The target is the molybdenum transport regulator ModE from Pseudomonadota.

Target sequence: MTAQETPISDGLNAAPASSASLRLHFHNGERLGPGKIELLEHLARERSISGAARAMGMAYRRAWLLIDDLNRMFAEPVVKTYPGRSQGAGGAELTPFGVRLIALFRAAERRTAEAVALQLRELDEALNPLPLARPASAASPAPAPAMRNADAG

Starting binder sequence: MTQAERLLPAFQRFAKDFKGESDSGDLTRDDLEEILTEFLDDLLADGQITEAEAPPFRATIDAALS

A model of the two together, with the target as the first chain:
Amino acid sequence: MTAQETPISDGLNAAPASSASLRLHFHNGERLGPGKIELLEHLARERSISGAARAMGMAYRRAWLLIDDLNRMFAEPVVKTYPGRSQGAGGAELTPFGVRLIALFRAAERRTAEAVALQLRELDEALNPLPLARPASAASPAPAPAMRNADAG
Amino acid sequence: MTQAERLLPAFQRFAKDFKGESDSGDLTRDDLEEILTEFLDDLLADGQITEAEAPPFRATIDAALS
Repeated sequence: MTAQETPISDGLNAAPASSASLRLHFHNGERLGPGKIELLEHLARERSISGAARAMGMAYRRAWLLIDDLNRMFAEPVVKTYPGRSQGAGGAELTPFGVRLIALFRAAERRTAEAVALQLRELDEALNPLPLARPASAASPAPAPAMRNADAG
Repeated sequence: MTQAERLLPAFQRFAKDFKGESDSGDLTRDDLEEILTEFLDDLLADGQITEAEAPPFRATIDAALS
């Protein structure tokens, strides 16, 4: 029994499933996507910026800058850091607003995913079953120097 | 306010937070110096601060390493 013969409606490879992602664009130009939220979730578990960075496979400076961006994005801070000694090792944790921010984003993600599920399923079924090779068409010739782009018009 | 005047407080917060992690034993003092120095060098190379503006950033590194 090597083939499932018949026109099996579930002959598609089951993993990974097609999905949508949410990115919020605020009126002041700030943006919030799932990457920053995931970092905050790791920080809540790891209780340090370095622990969160390791969990996401990113350098400490990158994680710190993302957290600093979040702390400047809203009127209330999202993450609070603590020095060592008085409470043991130094670390970081979510503020009450940070906890709410994660909850709001994840709730919005769930509602959005539910809302587009039928459209996504139809598009998923319309996908090209054989991935097309794209590296040649996407790989332009050597990148143009700025002066090569002398087309002022 | 100059770019350096905006960046210095952020650099100071970075140094404080990173030193706190270093004091907990997760990072070495050599890591602390290397990462802070690399950050400052990148700010200079990107033109976000000038050499004339660098001394307070270097002082921040020195304070963190002391």

All structures and binding effects here are computed rather than measured, so experiments might show something different.

What happens when the binder takes the substitution E21Q? Glu21, in its first helix, rests against the target's Ser50 and hydrogen-bonds to that residue and to the backbone of Ile49 and Ser50. The variant ranks far lower than the starting design, and the model finds no reliable placement for it. Glutamine keeps the length but loses the charge, which suggests that this site needs a carboxylate to accept its hydrogen bonds.

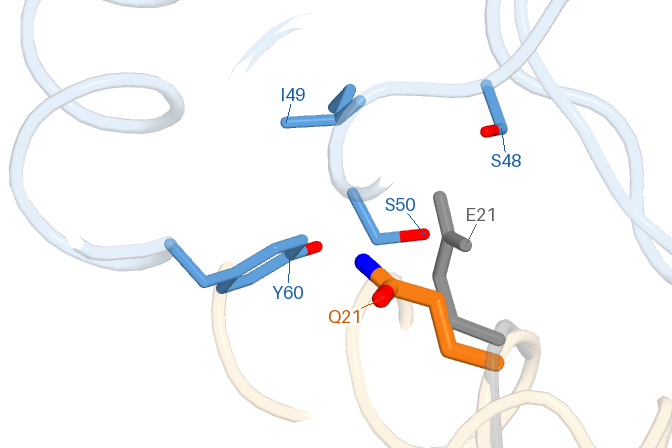
E21Q is overlaid on the earlier pose near target Ile49 and Ser50, with the old side chain gray, the new one orange and target residues blue. Here and below, any dashes link polar atoms that lie close in one sampled model; a bond that most other predictions lack is treated as absent in the text.

How does the binder fare with F14I and S24Q together? Its Phe14 nestles among the target's Tyr60, Arg61 and Trp64, while its Ser24 lies against target Ala89. Predicted affinity is much lower, with no dependable structure to inspect. Branched isoleucine may be a poor replacement for a flat ring among aromatic neighbors, but either substitution could be responsible.

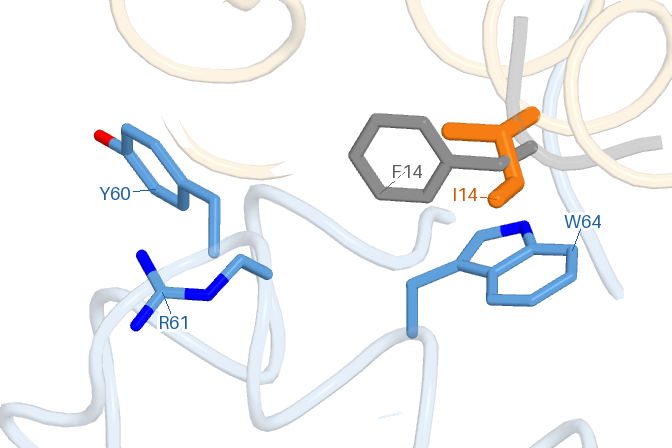
F14I is shown with target Tyr60, Arg61 and Trp64.

Can an aromatic ring, introduced by E21F, stand in for the glutamate that bonds to target Ile49 and Ser50? This substitution is predicted to diminish binding sharply, and the binder's position becomes uncertain. Phenylalanine offers more nonpolar surface, but that probably cannot make up for the missing hydrogen-bond acceptors.

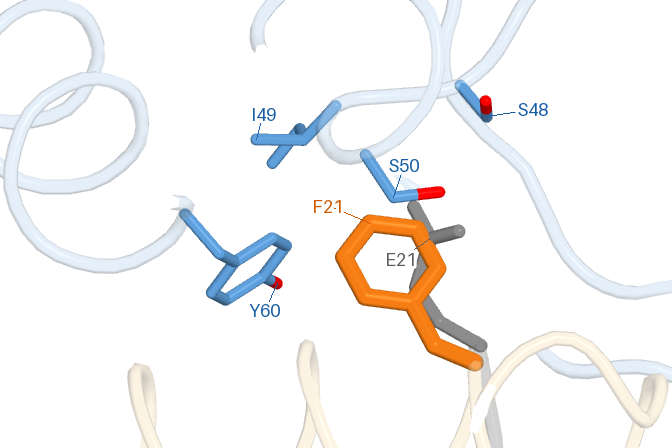
E21F is overlaid on the earlier pose beside target Ser48, Ile49, Ser50 and Tyr60.

What about E21T, which offers a small polar side chain to the same partners, target Ile49 and Ser50? By the model, this variant is far less likely to bind, and no trustworthy pose emerges. Threonine can hydrogen-bond, but it is short and neutral, so it presumably cannot do the carboxylate's job.

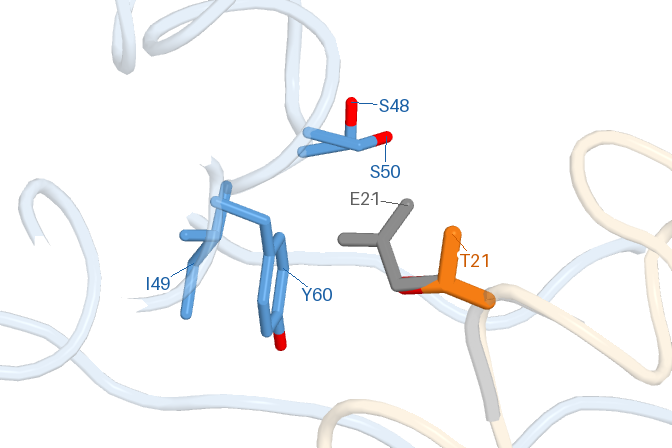
E21T is superimposed on the earlier pose near target Ser48, Ile49 and Ser50.

What does D17A do to the binder's first helix? Asp17 sits against the target's Trp64 and Thr81 and hydrogen-bonds to both. The alanine variant ranks far below the running best and cannot be placed with confidence. A methyl group makes no hydrogen bonds, so the likely cost is a polar link that ties the binder to both a helix and a strand of the target.

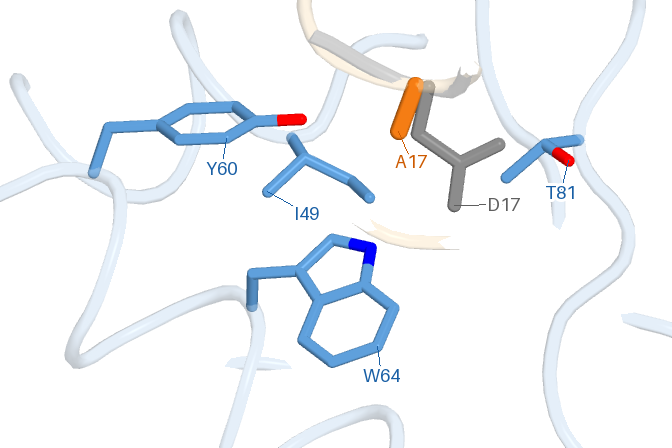
D17A is overlaid on the earlier pose with target Ile49, Tyr60, Trp64 and Thr81.

How do E21H and F39Q act in combination? The binder's Glu21 bonds to target Ile49 and Ser50, and Phe39, in its second helix, leans on target Arg61. The pair is predicted to diminish binding greatly, leaving the arrangement of the complex unresolved. Losing the carboxylate could be enough to explain this, given the other variants at position 21, so the effect of Gln39 cannot be read separately.

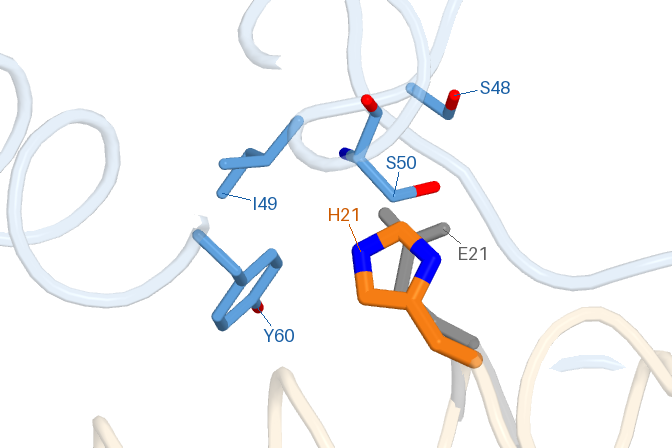
E21H is laid onto the earlier pose next to target Ser48, Ile49, Ser50 and Tyr60.

With the binder's Phe39 lying against the target's positively charged Arg61, what does F39E bring? Predicted affinity is lower, and the starting design remains the running best. There is no reliable pose in which to look for a salt bridge. Arginine has a flat guanidinium group and a hydrocarbon stem, and here a ring against those surfaces may be worth more than an opposite charge.

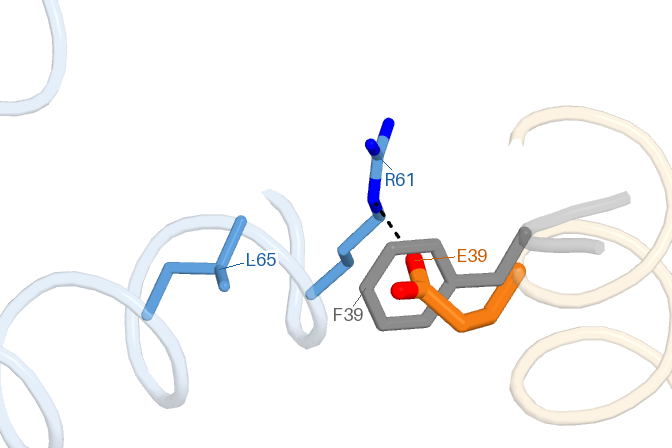
F39E appears beside target Arg61 and Leu65.

What follows from pairing A10L with S24G? The binder's Ala10 only grazes target Trp64, and its Ser24 rests on target Ala89. Together the substitutions are predicted to boost binding greatly, and this variant becomes the running best.

Leu10 now lies against target Trp64 and Leu65, while Gly24 just brushes target Gly88 and Ala89. The binder's Gly20 also gains a backbone-to-backbone hydrogen bond with target Gly90, and its Glu21 settles against target Ile49. Leucine plausibly covers a hydrophobic patch that alanine hardly reaches, and glycine may let the target's loop approach differently, though the trial cannot divide the credit.

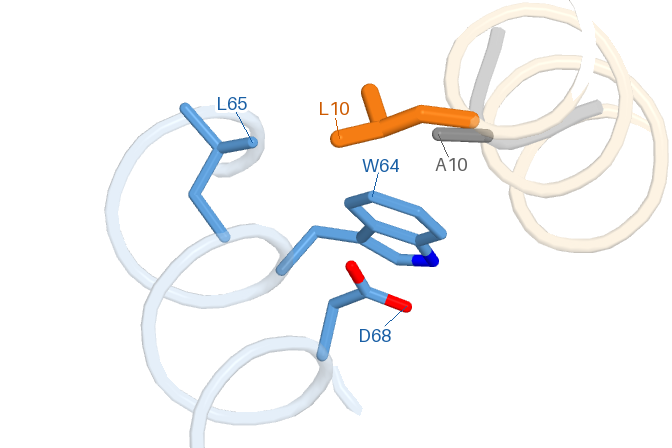
A10L is shown with target Trp64, Leu65 and Asp68.

Does D31E make a difference? Asp31, in the binder's second helix, has no lasting contact with the target. The variant ranks higher, so Glu31 joins Leu10 and Gly24 in the running best. The new residue has no lasting contact either, so the interface does not explain the gain. Glutamate generally suits helices better than aspartate and may steady the binder's own fold.

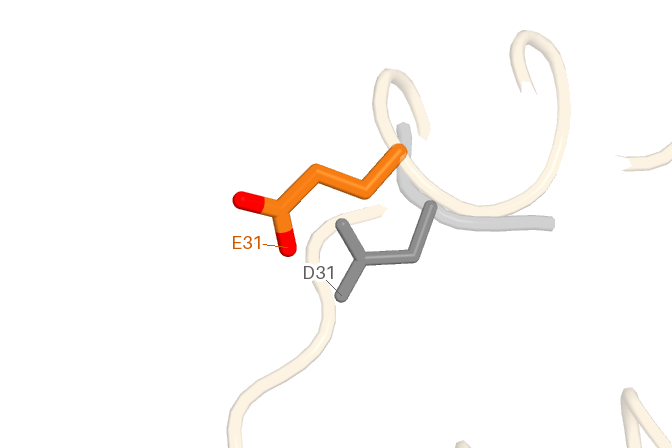
D31E is shown with no target residue near enough to draw.

What is the effect of F18A, in which the binder gives up a ring that sits against target Tyr60? Predicted affinity is higher, and the substitution is carried forward into the running best.

The binder shifts its pose. Ala18 still touches Tyr60 and now makes a backbone hydrogen bond to it. Asp26, in the binder's loop, gains contact with target Ser48 and backbone hydrogen bonds with target Ser50 and Arg54, while the bond between binder Gly20 and target Gly90 disappears. The bulky ring may have kept the binder from seating in this way.

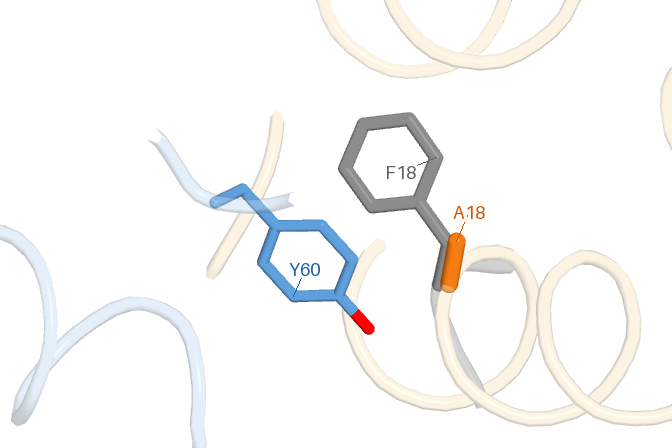
F18A is shown next to target Tyr60.

How does another alanine substitution, I35A, turn out? Ile35 also contacts target Tyr60, from the binder's second helix. The model makes this variant much less likely to bind than the running best and gives it no convincing pose. Isoleucine probably supplies hydrophobic cover for the tyrosine and may also support the binder's core. Side chains that touch the same target residue can evidently play quite different parts.

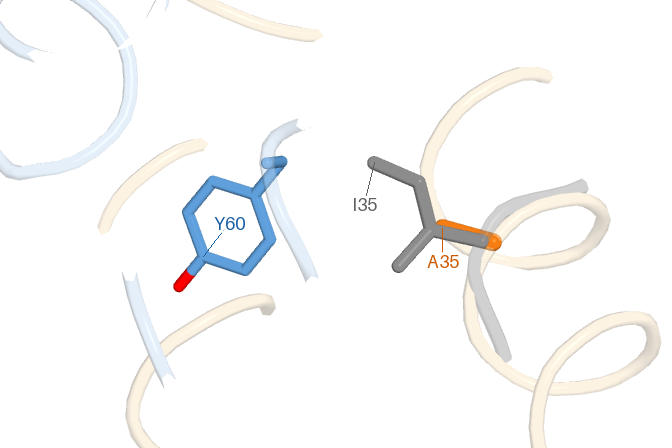
I35A is overlaid on the earlier pose beside target Tyr60.

What comes of lengthening an acidic side chain with D23E? The binder's Asp23 touches Gly84 in a target loop. The variant ranks about level with the running best, which stays as it is. Glu23 touches the same glycine, suggesting that this contact has room for an extra methylene but gains nothing from it.

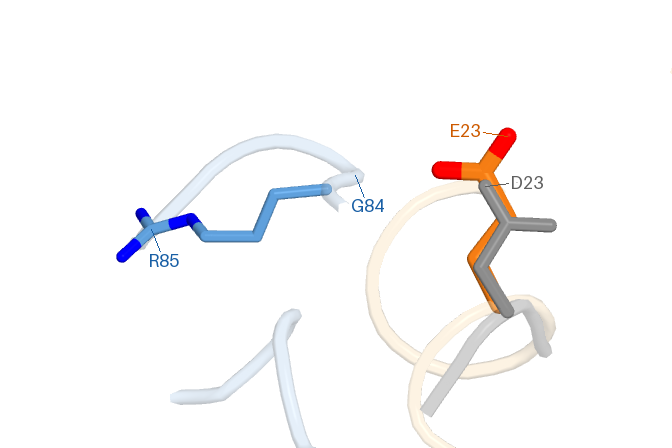
D23E appears with target Gly84 and Arg85.

How does L10V compare, given that the binder's Leu10 spans target Trp64 and Leu65? Predicted affinity is essentially unchanged, and leucine is retained. Valine keeps the contact with Trp64 but no longer reaches Leu65, which implies that the Leu65 contact is dispensable in this design.

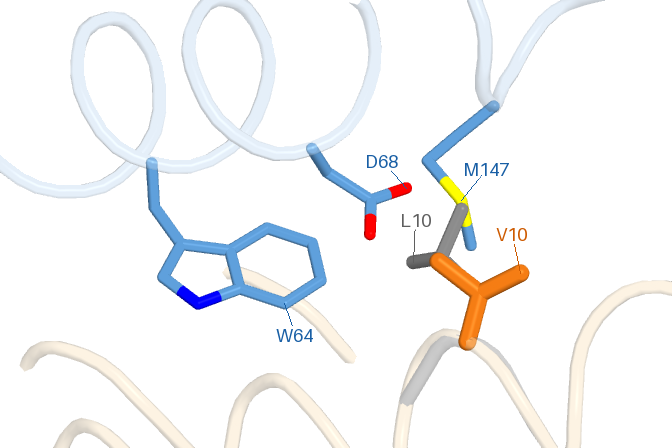
L10V is shown near target Trp64, Asp68 and Met147, with the old binder laid onto the new pose.

What if F39K and D42N are made together? Both binder residues lie against target Arg61, and Asp42 also forms a salt bridge with it. This variant ranks far lower, and the model cannot settle on a placement. Lysine brings a positive charge toward the arginine just as asparagine removes a negative one. That is a plausible cause, although neither substitution is tested alone.

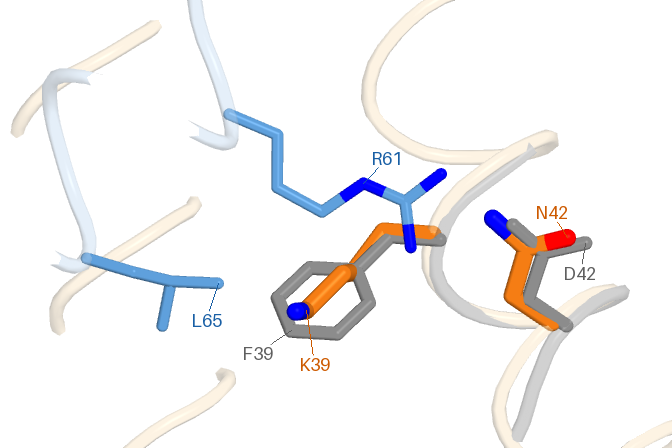
F39K and D42N are overlaid on the earlier pose near target Arg61 and Leu65.

Does adding a methyl group through G24A change anything? In the running best, the binder's Gly24 only skims target Arg85 and Ala89. By the model, the variant is about as likely to bind, and glycine stays. Ala24 makes no persistent contact with the target, and the result suggests that glycine's special flexibility is not required here.

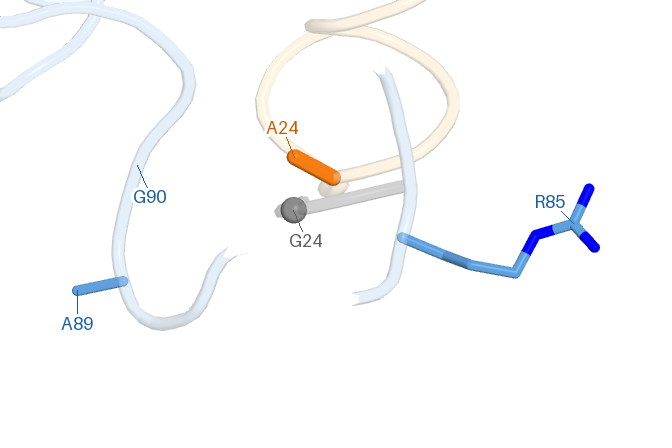
G24A is shown with target Arg85, Ala89 and Gly90.

What happens when F39W enlarges the binder's ring beside target Arg61? The ranking hardly moves, so Phe39 is kept. Trp39 preserves the Arg61 contact and also reaches target Leu65, while the binder's Leu10 loses touch with that leucine. Set against the glutamate variant, this supports a preference for an aromatic face at position 39, with the larger ring perhaps only trading one contact for another.

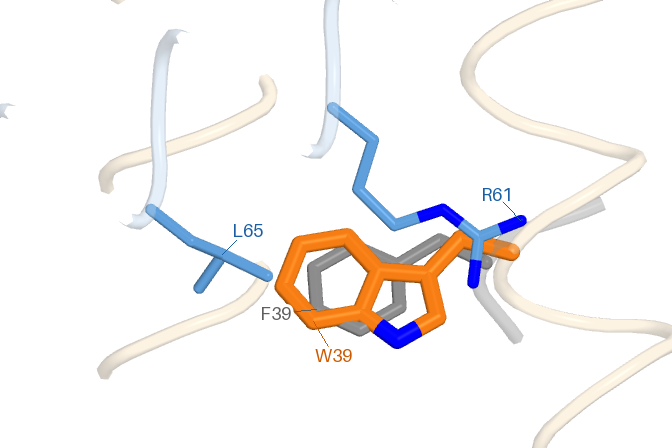
F39W appears alongside target Arg61 and Leu65.

Where do D17H and E38D leave the design? The binder's Asp17 hydrogen-bonds to target Trp64 and Thr81, whereas its Glu38 makes only glancing contact with target Arg61. The pair is predicted to diminish binding and is not kept.

His17 still touches both partners but bonds only to Trp64, and Asp38 remains marginal. Elsewhere, binder Glu21 gains contact and a hydrogen bond with target Tyr60 but no longer nestles against target Ser48 and Ile49. Binder Ala18 loses its bond to Tyr60, and binder Phe39 picks up target Leu65. The missing Thr81 bond is a likely contributor, in line with D17A, though the rearrangement or E38D may also matter.

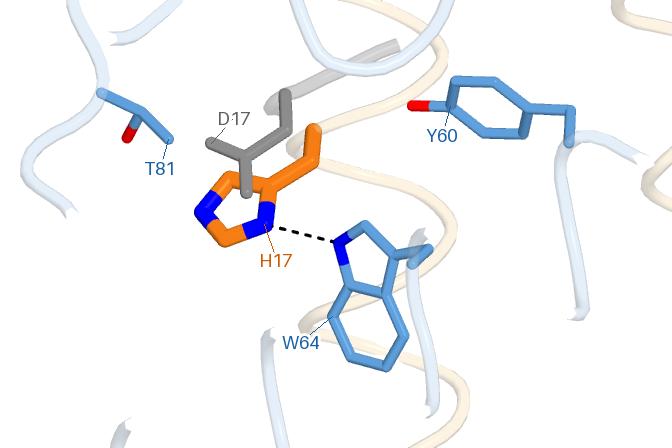
D17H is shown among target Tyr60, Trp64 and Thr81.

How do G24N and L27I affect the region where the binder's first helix meets its loop? Gly24 brushes target Arg85 and Ala89, and the binder's Leu27 rests on target Ser50 and Tyr60. Predicted affinity stays about the same, and neither substitution is adopted. Asn24 lightly touches target Gly90 and Gly91, and Ile27 grazes target Ser50 and Arg54. Binder Glu21 gains close contact with Ser50 as binder Asp26 loses its backbone bond there, so small gains and losses may cancel.

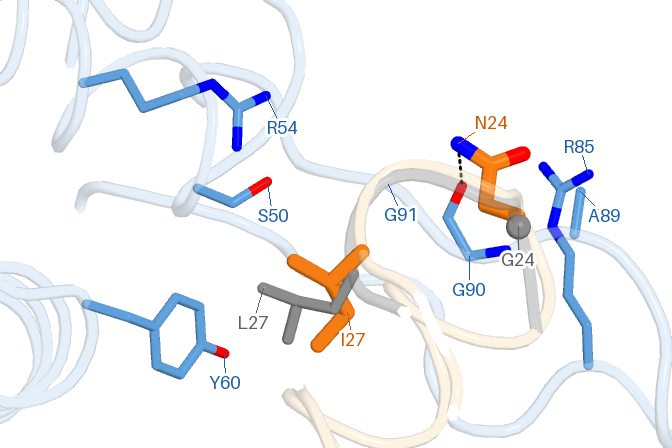
G24N and L27I are shown with target residues including Ser50, Arg54, Tyr60, Gly90 and Gly91.

What results from combining L10R with R13K? The binder's Leu10 covers target Trp64 and Leu65. Its Arg13 lies on Trp64, forms a salt bridge with target Asp68 and sits near the like charge of target Arg72. The variant ranks roughly equal to the running best and does not replace it.

Arg10 forms salt bridges with target Asp68 and Asp69, touches target Met147 and is now the residue near Arg72. Lys13 keeps only the Trp64 contact. The charge pairing seems to pass from one turn of the binder's helix to the next, which may offset the loss of leucine's hydrophobic contacts.

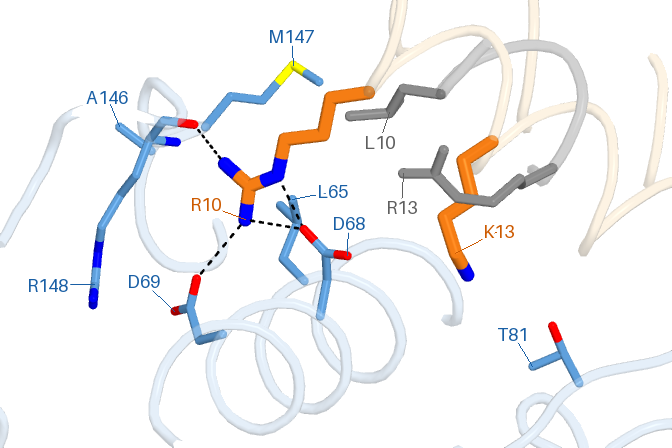
L10R and R13K are shown with target residues including Leu65, Asp68, Asp69 and Met147.

The best design overall carries A10L, F18A, S24G and D31E. It ranks far higher than the starting design, and its interface is predicted with confidence.

Final binder sequence: MTQAERLLPLFQRFAKDAKGESDGGDLTRDELEEILTEFLDDLLADGQITEAEAPPFRATIDAALS

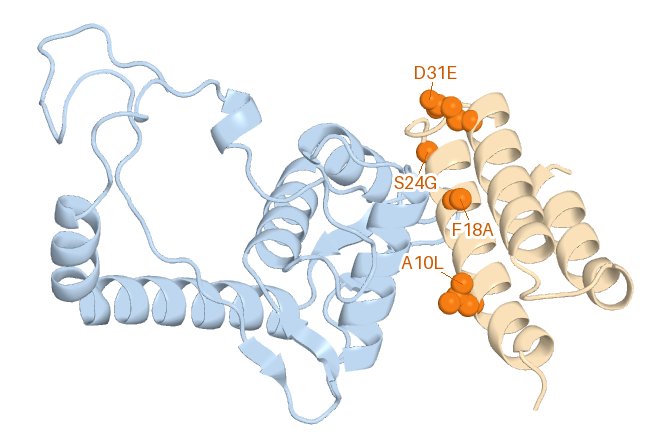
The whole final complex is shown with the target pale blue, the binder pale orange and the side chains changed by A10L, F18A, S24G and D31E as orange spheres.

Against ModE, the predictions favor a binder with well-placed acidic side chains on its first helix: Glu21 for the target's Ile49 and Ser50, and Asp17 for its Trp64 and Thr81. They also favor hydrophobic cover for target Tyr60, Arg61 and Trp64. That cover comes from the binder's Ile35, an aromatic ring at position 39 and probably Phe14, which is changed only as part of a pair. The salt bridge from binder Asp42 to target Arg61 looks worth keeping, with the same caution.

At binder position 18, the model prefers alanine to phenylalanine, in a pose that brings the binder's loop against target Ser48, Ser50 and Arg54. Leucine or valine at position 10 suits target Trp64, and an arginine at 13 or 10 can pair with target Asp68. Glutamate is favored over aspartate at 31 for reasons the contacts do not reveal, while binder positions 23, 24 and 27 tolerate modest changes. The predictions argue against removing the carboxylate at 17 or 21, cutting Ile35 down to alanine, or exchanging the ring at 39 for a charged side chain.